User: The surface in question is mostly β-strand, on a putative head-tail adaptor of the SPP1 family from Paracoccus, possibly one domain of it. A cluster of aspartates lies next to a greasy strand, and a lysine also comes within reach. The binder covering it is an antibody Fv.

Target sequence: METPTAADLNRIAAFYEPVEDRDDDGMIVQDWILRFTLAAHVLYLRGSEAVMQARLQSKNPAIITIRHSVQARAITSEWRVKVDGRTFEIQEDPRPDQGRRTLAMLAQA
Starting VH and VL: VH: QVQLQQSGPGLVKPSQTLSLTCTVAGGSIRRITFSWSWIRQPAGKGLEWIGRIRYDGSTNYNPSLKSRVTISVDTSKNQFSLRLSSVTAEDTAVYYCARLKNDGGALFFDVDVWGKGTTVTVSS VL: AIRMTQSPSSLSASVGDRVTITCQASQDINGPVNWYQQKPGKAPKLLIYVTTDLQTGVPSRFSGSGFGTDFTFTISSLQPEDIATYYCQQSYGGLLTFGQGTKLEIK

What holds the two together at the outset?

Reply: Binder residues carry H: or L: and are numbered sequentially along each chain; residues without a prefix are the target's. In the starting model, CDR-H1 meets the acids: H:R31 forms salt bridges with D21 and D31, H:T33 hydrogen-bonds to D31, and the backbones of H:S28 and H:I32 bond to D24 and D21. CDR-H3 lies along the greasy strand, with H:N102 on I33 and L34 and H:F108 on F36. In CDR-L2, L:V50 packs on L34 and L:D53 pairs with K82. All of this is computed, not measured: each variant is ranked by how a structure prediction model scores its interface, and whether any of them really binds is unknown.

User: Take H:L107E + L:T52E + L:Y92D, in CDR-H3, CDR-L2 and CDR-L3. None of the old residues has a steady target contact. Does adding three acids matter?

Reply: Predicted binding is unchanged, so the parent sequence stays. L:E52 only grazes I12, and the other two still reach nothing. Swaps that make no real contact plausibly have little to alter.

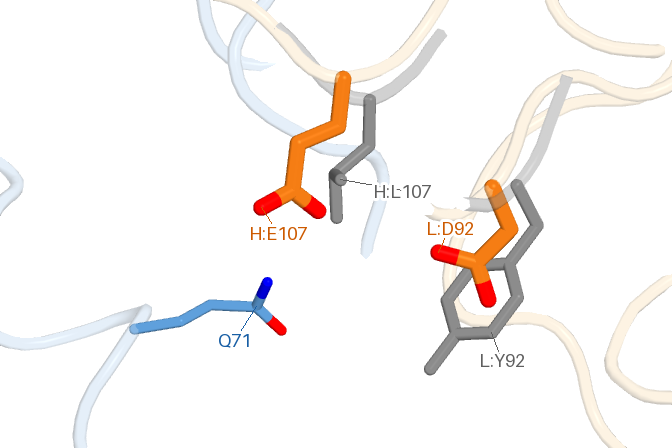
Close-up of H:L107E and L:Y92D near target Q71, with the old side chains gray, the new ones orange and the target's residues blue. In every panel, a dashed line is a polar contact in that particular model; only those that persist from model to model count as bonds in the text.

User: On the same parent, what about H:A106S + L:Y92D? H:A106 is in CDR-H3, and neither old residue holds a steady contact.

Reply: This mutant ranks about level with the parent sequence, which is kept. H:S106 does gain a hydrogen bond to the backbone of L34, as its new hydroxyl allows, but L:V50 no longer packs on L34. One contact may offset the other.

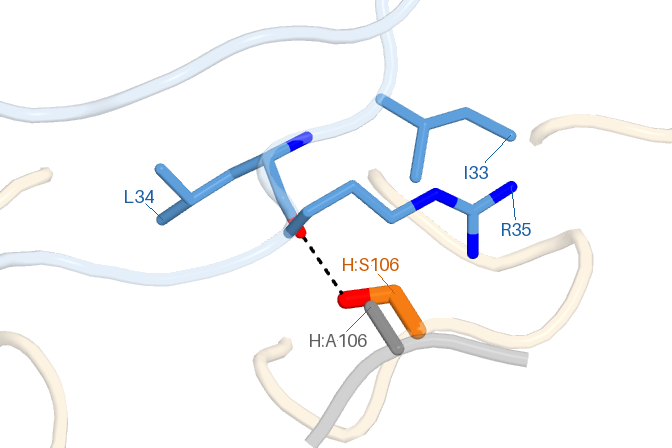
Close-up of H:A106S beside target I33, L34 and R35.

User: Now H:R30F + H:T33D + L:D53F. H:R30 has no steady contact, H:T33 hydrogen-bonds to D31 and packs on D31 and I33, and L:D53 makes the salt bridge with K82.

Reply: The calculation strongly disfavors it, and the parent sequence stands. The model finds no reliable placement for the mutant, so there are no new contacts to read. Charge offers a likely reason: H:T33D brings an acid up to D31, while L:D53F removes the partner of K82. The swaps come together, so their shares can't be separated.

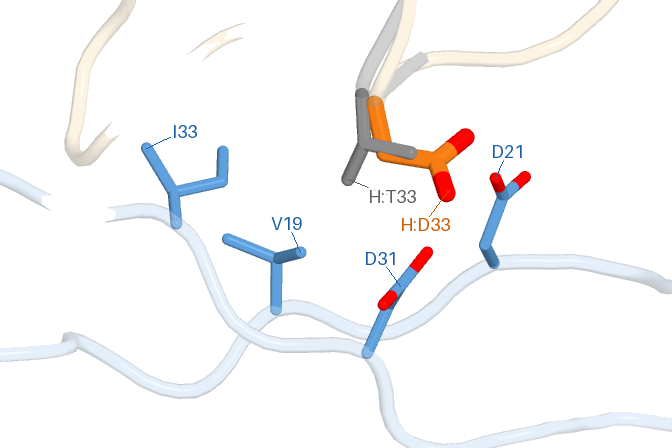
Close-up of H:T33D laid onto the earlier design's pose, near target V19, D21, D31 and I33.

User: And H:F108Q + L:V50P? The phenylalanine, in CDR-H3, packs on F36, and the valine, in CDR-L2, packs on L34.

Reply: Predicted binding is much reduced, and the parent sequence is retained. Again the pose can't be trusted. Glutamine is polar and lacks the aromatic ring that faces F36, which probably hurts, though L:V50P may contribute as well.

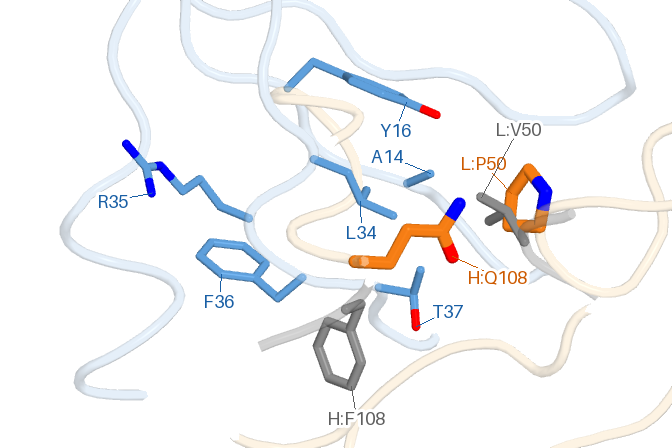
Close-up of H:F108Q and L:V50P laid onto the earlier design's pose, near target A14, Y16, L34, R35, F36 and T37.

User: Consider H:F34H + H:A106S + L:Y92D. H:F34 is in CDR-H1, and none of the three old residues has a steady contact.

Reply: No meaningful change in rank, so the parent sequence carries on. H:S106 again bonds to the backbone of L34, while H:H34 and L:D92 find no steady partner. One added hydrogen bond seems too little to shift the prediction here.

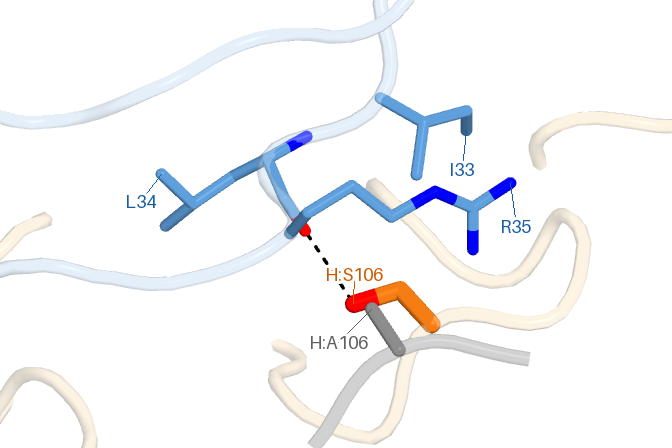
Close-up of H:A106S beside target I33, L34 and R35.

User: What if H:A106S comes with L:I29N + L:T52K instead? Those light-chain residues, in CDR-L1 and CDR-L2, have no steady contacts either.

Reply: It is predicted to bind about as tightly as the parent sequence, which is kept. H:S106 makes its bond to the L34 backbone, but H:R31 loses its bond to the backbone of R22. L:K52 merely brushes I12, D84 and G85, and L:N29 reaches nothing. The gain and the loss may roughly cancel.

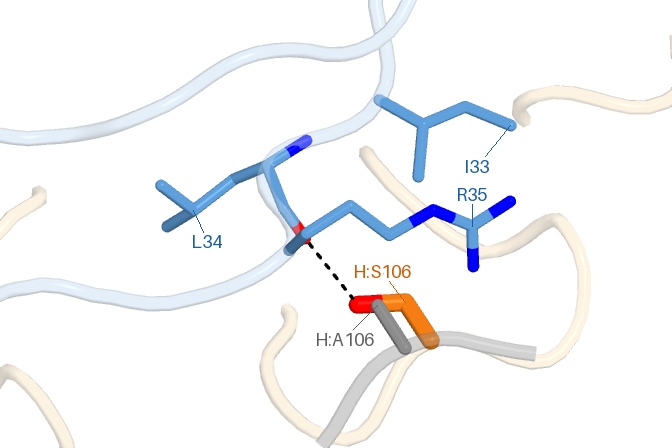
Close-up of H:A106S beside target I33, L34 and R35.

User: Next, H:N102I + H:F108E + L:V50W. H:N102 packs on I33 and L34 and hydrogen-bonds to the L34 backbone; H:F108 packs on F36 and L:V50 on L34.

Reply: This one ranks far lower than the parent sequence, which remains. The model gives no dependable pose. Isoleucine can't replace the asparagine's side-chain hydrogen bond, and glutamate sets a charge where an aromatic ring met F36. Either could be costly, and nothing here isolates them from L:V50W.

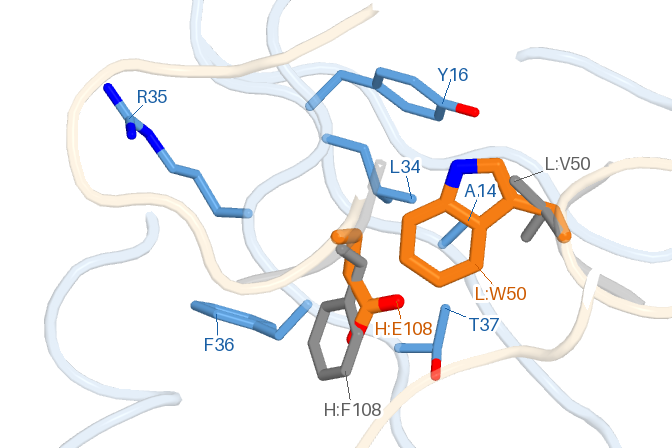
Close-up of L:V50W and H:F108E laid onto the earlier design's pose, near target A14, Y16, L34, R35, F36 and T37.

User: Try H:G104P + H:G105L + L:G31A. The backbone of H:G104 bonds to R35, H:G105 lightly touches R35, and L:G31, in CDR-L1, lightly touches T37.

Reply: Much weaker binding is predicted, so the parent sequence is unchanged. No pose is reliable enough to show new contacts. Proline has no backbone N–H and is rigid, so it may not suit H:G104's place in the loop, but the other two swaps can't be cleared.

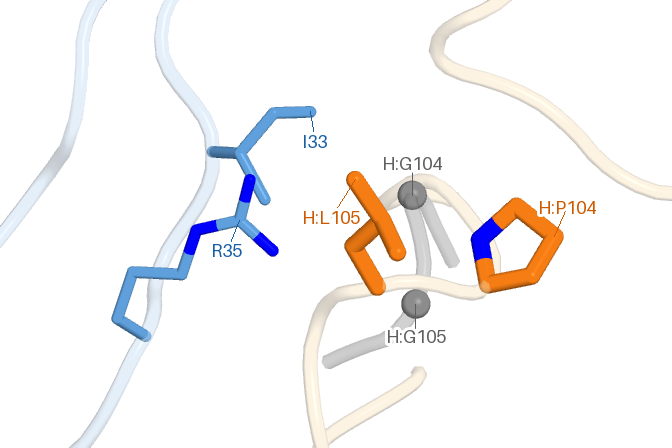
Close-up of H:G104P and H:G105L near target I33 and R35.

User: How does H:T33A + H:N102R + H:F108W fare? The threonine bonds to D31, the asparagine to the L34 backbone, and the phenylalanine packs on F36.

Reply: It is heavily disfavored by the calculation, and the parent sequence holds its place. The interface can't be modelled with confidence. Alanine loses the threonine's hydroxyl, and arginine replaces a neutral amide with a larger, charged group. Tryptophan keeps an aromatic ring but is bulkier, and the trio doesn't show which swap matters most.

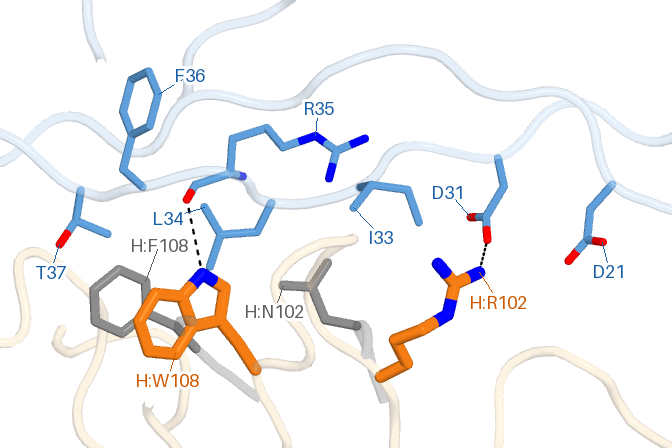
Close-up of H:N102R and H:F108W near target D21, D31, I33, L34, R35, F36 and T37.

User: Then H:D110Y + L:T52E, in CDR-H3 and CDR-L2. Neither old residue has a steady contact.

Reply: Predicted binding is improved, and this mutant becomes the parent sequence. Yet neither new side chain touches the target steadily, so the contacts don't explain the gain. L:T52E also sits in an earlier mutant that ranks level, which hints at H:D110Y without proving it.

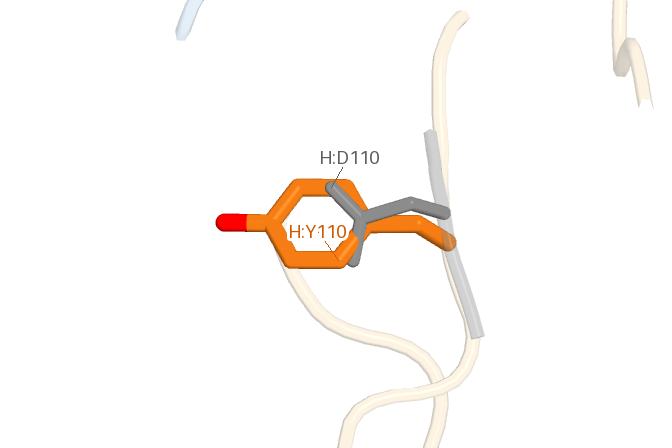
Close-up of H:D110Y, with no target residue close enough to be drawn.

User: On that new parent, what does H:G26I + H:A106S + H:F109V do? H:G26, in CDR-H1, and H:F109, in CDR-H3, have no steady contacts, and H:A106 only skims I33, L34 and R35.

Reply: The mutant ranks higher and takes over as the parent sequence. H:S106 bonds to the L34 backbone, while H:T33 adds packing on V19 and a backbone hydrogen bond to D21. H:I26 and H:V109 stay clear of the target. The extra contacts may help, but H:A106S brings no gain in its earlier mutants, so it can't simply take the credit.

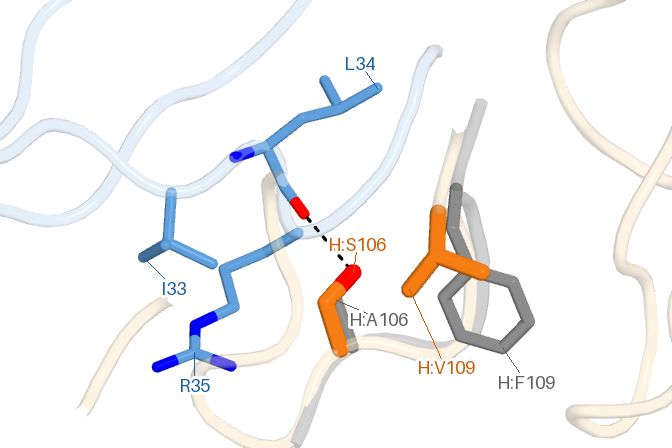
Close-up of H:A106S and H:F109V near target I33, L34 and R35.

User: Building on that, H:F34H + H:G104V + H:L107E. H:F34 grazes D21, the backbone of H:G104 bonds to R35, and H:L107 has no steady contact.

Reply: This is favored by the calculation and becomes the parent sequence. H:V104 gives up the backbone bond to R35 but packs on I33, a pairing of two greasy side chains that plausibly helps. H:H34 brushes D21 and D31, and H:E107 touches nothing steadily. Around them, H:S28 now packs on D24, H:R31 on D23 and H:I32 on R22, while H:S106 loses its bond to L34. The gain belongs to the set.

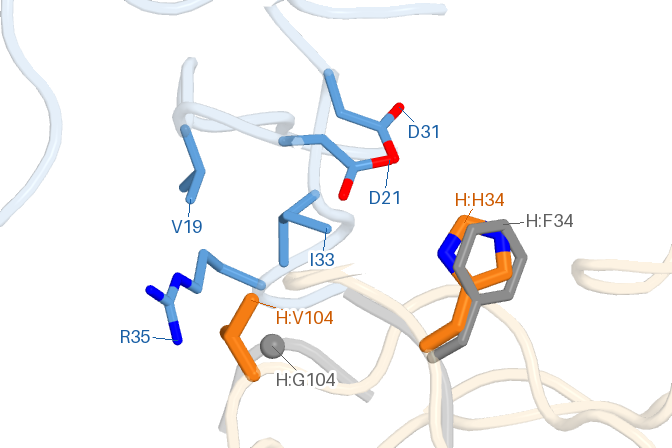
Close-up of H:G104V and H:F34H near target V19, D21, D31, I33 and R35.

User: What about H:H34F + H:V104G + H:V109G? The histidine brushes D21 and D31, H:V104 packs on I33, and H:V109 has no steady contact.

Reply: Predicted binding is reduced, so the parent sequence stays. H:G104 barely meets I33, and H:S28 and H:I32 lose their packing on D24 and R22. H:S106 regains its bond to the L34 backbone, but that doesn't rescue the rank. Losing the valine's greasy side chain is a likely factor, though not an isolated one.

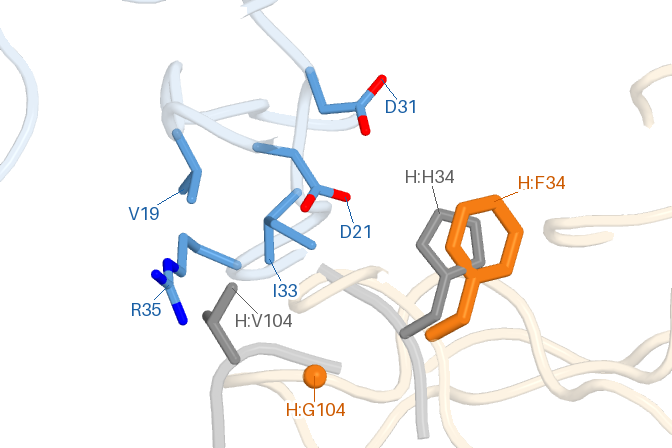
Close-up of H:V104G and H:H34F near target V19, D21, D31, I33 and R35.

User: Suppose H:V104 becomes an acid: H:R30G + H:V104E + H:F108P. H:R30 skims R22, H:V104 packs on I33, and H:F108 packs on R35 and F36.

Reply: The mutant falls far below the parent sequence, which is kept, and its pose is unreliable. Glutamate puts a charge where valine met greasy I33, and proline removes the aromatic ring near F36. Both are plausible causes, but they arrive together with H:R30G.

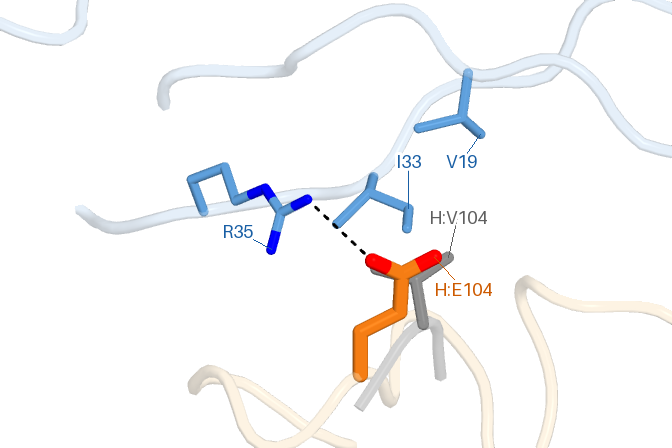
Close-up of H:V104E near target V19, I33 and R35.

User: A gentler pair, then: H:F108Y + L:D53Y. The phenylalanine packs on R35 and F36, and the aspartate packs on K82 and forms a salt bridge with it.

Reply: It is predicted to bind far more weakly, and the parent sequence remains. Here the new contacts can be read. H:Y108 packs on L34 and R35 but no longer on F36, and L:Y53 still packs on K82 without the salt bridge. H:R31 even gains one with D31, which isn't enough. Losing the charge pair at K82 probably costs something, but the size of the drop isn't fully explained.

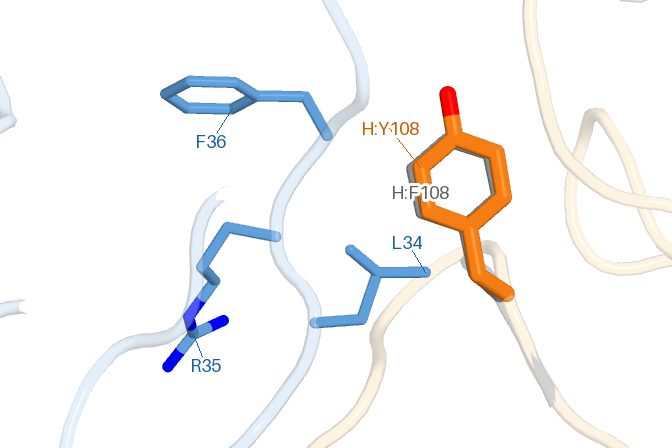
Close-up of H:F108Y near target L34, R35 and F36.

User: And H:I32L + H:N102D + H:S106N? H:I32 bonds to D21 through its backbone and packs on D21 and R22, H:N102 holds I33 and L34, and H:S106 only skims R35.

Reply: Predicted binding drops sharply, and the parent sequence is not replaced. No trustworthy pose emerges. Leucine is as greasy as isoleucine, so the more suspect swap is H:N102D, which trades a neutral amide for a negative charge beside I33 and L34. That remains a guess while the three are joined.

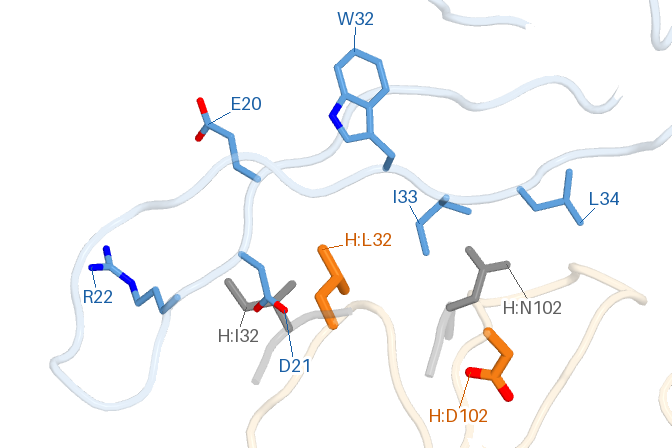
Close-up of H:I32L and H:N102D near target E20, D21, R22, W32, I33 and L34.

User: Now H:I32R + H:R99H + L:D53Y. H:I32 has the contacts just described, H:R99, in CDR-H3, has no steady contact, and L:D53 pairs with K82.

Reply: The mutant ranks lower, and the parent sequence stays. H:R32 keeps the backbone bond to D21 and its packing there but loses R22, perhaps because both side chains are positive. L:Y53 again lacks the salt bridge with K82, H:R31 loses the one with D24, and H:H99 touches nothing steadily. No single swap can be blamed.

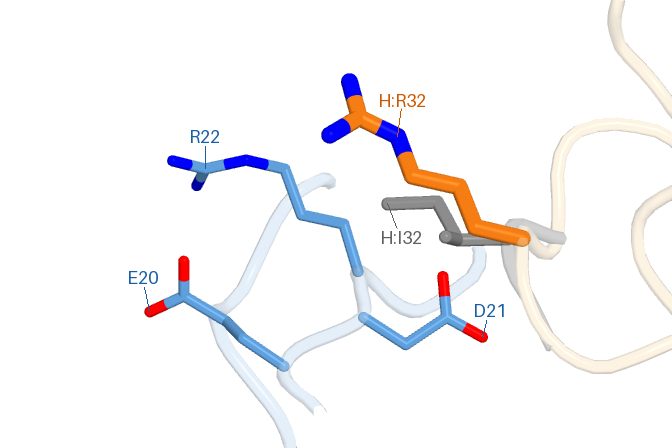
Close-up of H:I32R near target E20, D21 and R22.

User: Which sequence stands as the best, and what does this target want from a binder?

Reply: The best is the parent sequence set by H:F34H + H:G104V + H:L107E, which also carries H:G26I, H:A106S, H:F109V, H:D110Y and L:T52E. It ranks far above the starting design.

Final VH and VL: VH: QVQLQQSGPGLVKPSQTLSLTCTVAIGSIRRITHSWSWIRQPAGKGLEWIGRIRYDGSTNYNPSLKSRVTISVDTSKNQFSLRLSSVTAEDTAVYYCARLKNDVGSEFVYVDVWGKGTTVTVSS VL: AIRMTQSPSSLSASVGDRVTITCQASQDINGPVNWYQQKPGKAPKLLIYVTEDLQTGVPSRFSGSGFGTDFTFTISSLQPEDIATYYCQQSYGGLLTFGQGTKLEIK

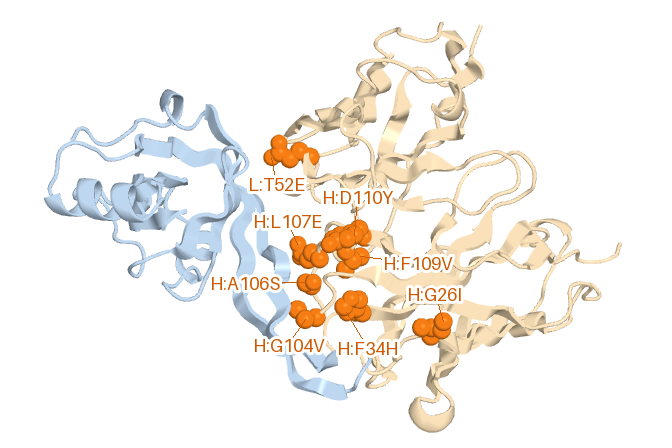
The whole final complex, with the target pale blue, the binder pale orange and the side chains that differ from the start shown as orange spheres.

Reply: The predictions favor matching each part of the surface in kind. Against the aspartates, CDR-H1 wants a positive charge and small polar groups: H:R31 pairs with D21 and D24, and H:T33 hydrogen-bonds to D21 and D31. H:R31 is never swapped, so its value is read from contacts alone. Both swaps of H:T33, to aspartate and alanine, sit in mutants that rank far lower. At H:I32, the backbone bond to D21 survives a change to arginine, but neither replacement tried there is favored.

Against the greasy strand, H:N102 needs its neutral amide; isoleucine, arginine and aspartate all appear in much weaker mutants. H:V104 suits I33 better than glycine does, as far as grouped swaps can tell, while proline and glutamate there coincide with steep drops. H:F108 is best left as phenylalanine, since even tyrosine and tryptophan come with large losses. L:V50 rests on L34, and proline or tryptophan there appears only in poor mutants. Near K82, L:D53 should stay acidic, because aromatic replacements give up the salt bridge.

What to avoid, then, is acid near the aspartates, charge against I33 and L34, and loss of the negative partner for K82. Most swaps are tested in company, so these are leanings rather than proofs. Some gains, such as the one with H:D110Y, come from mutants whose new side chains never touch the target, and the contacts leave those unexplained.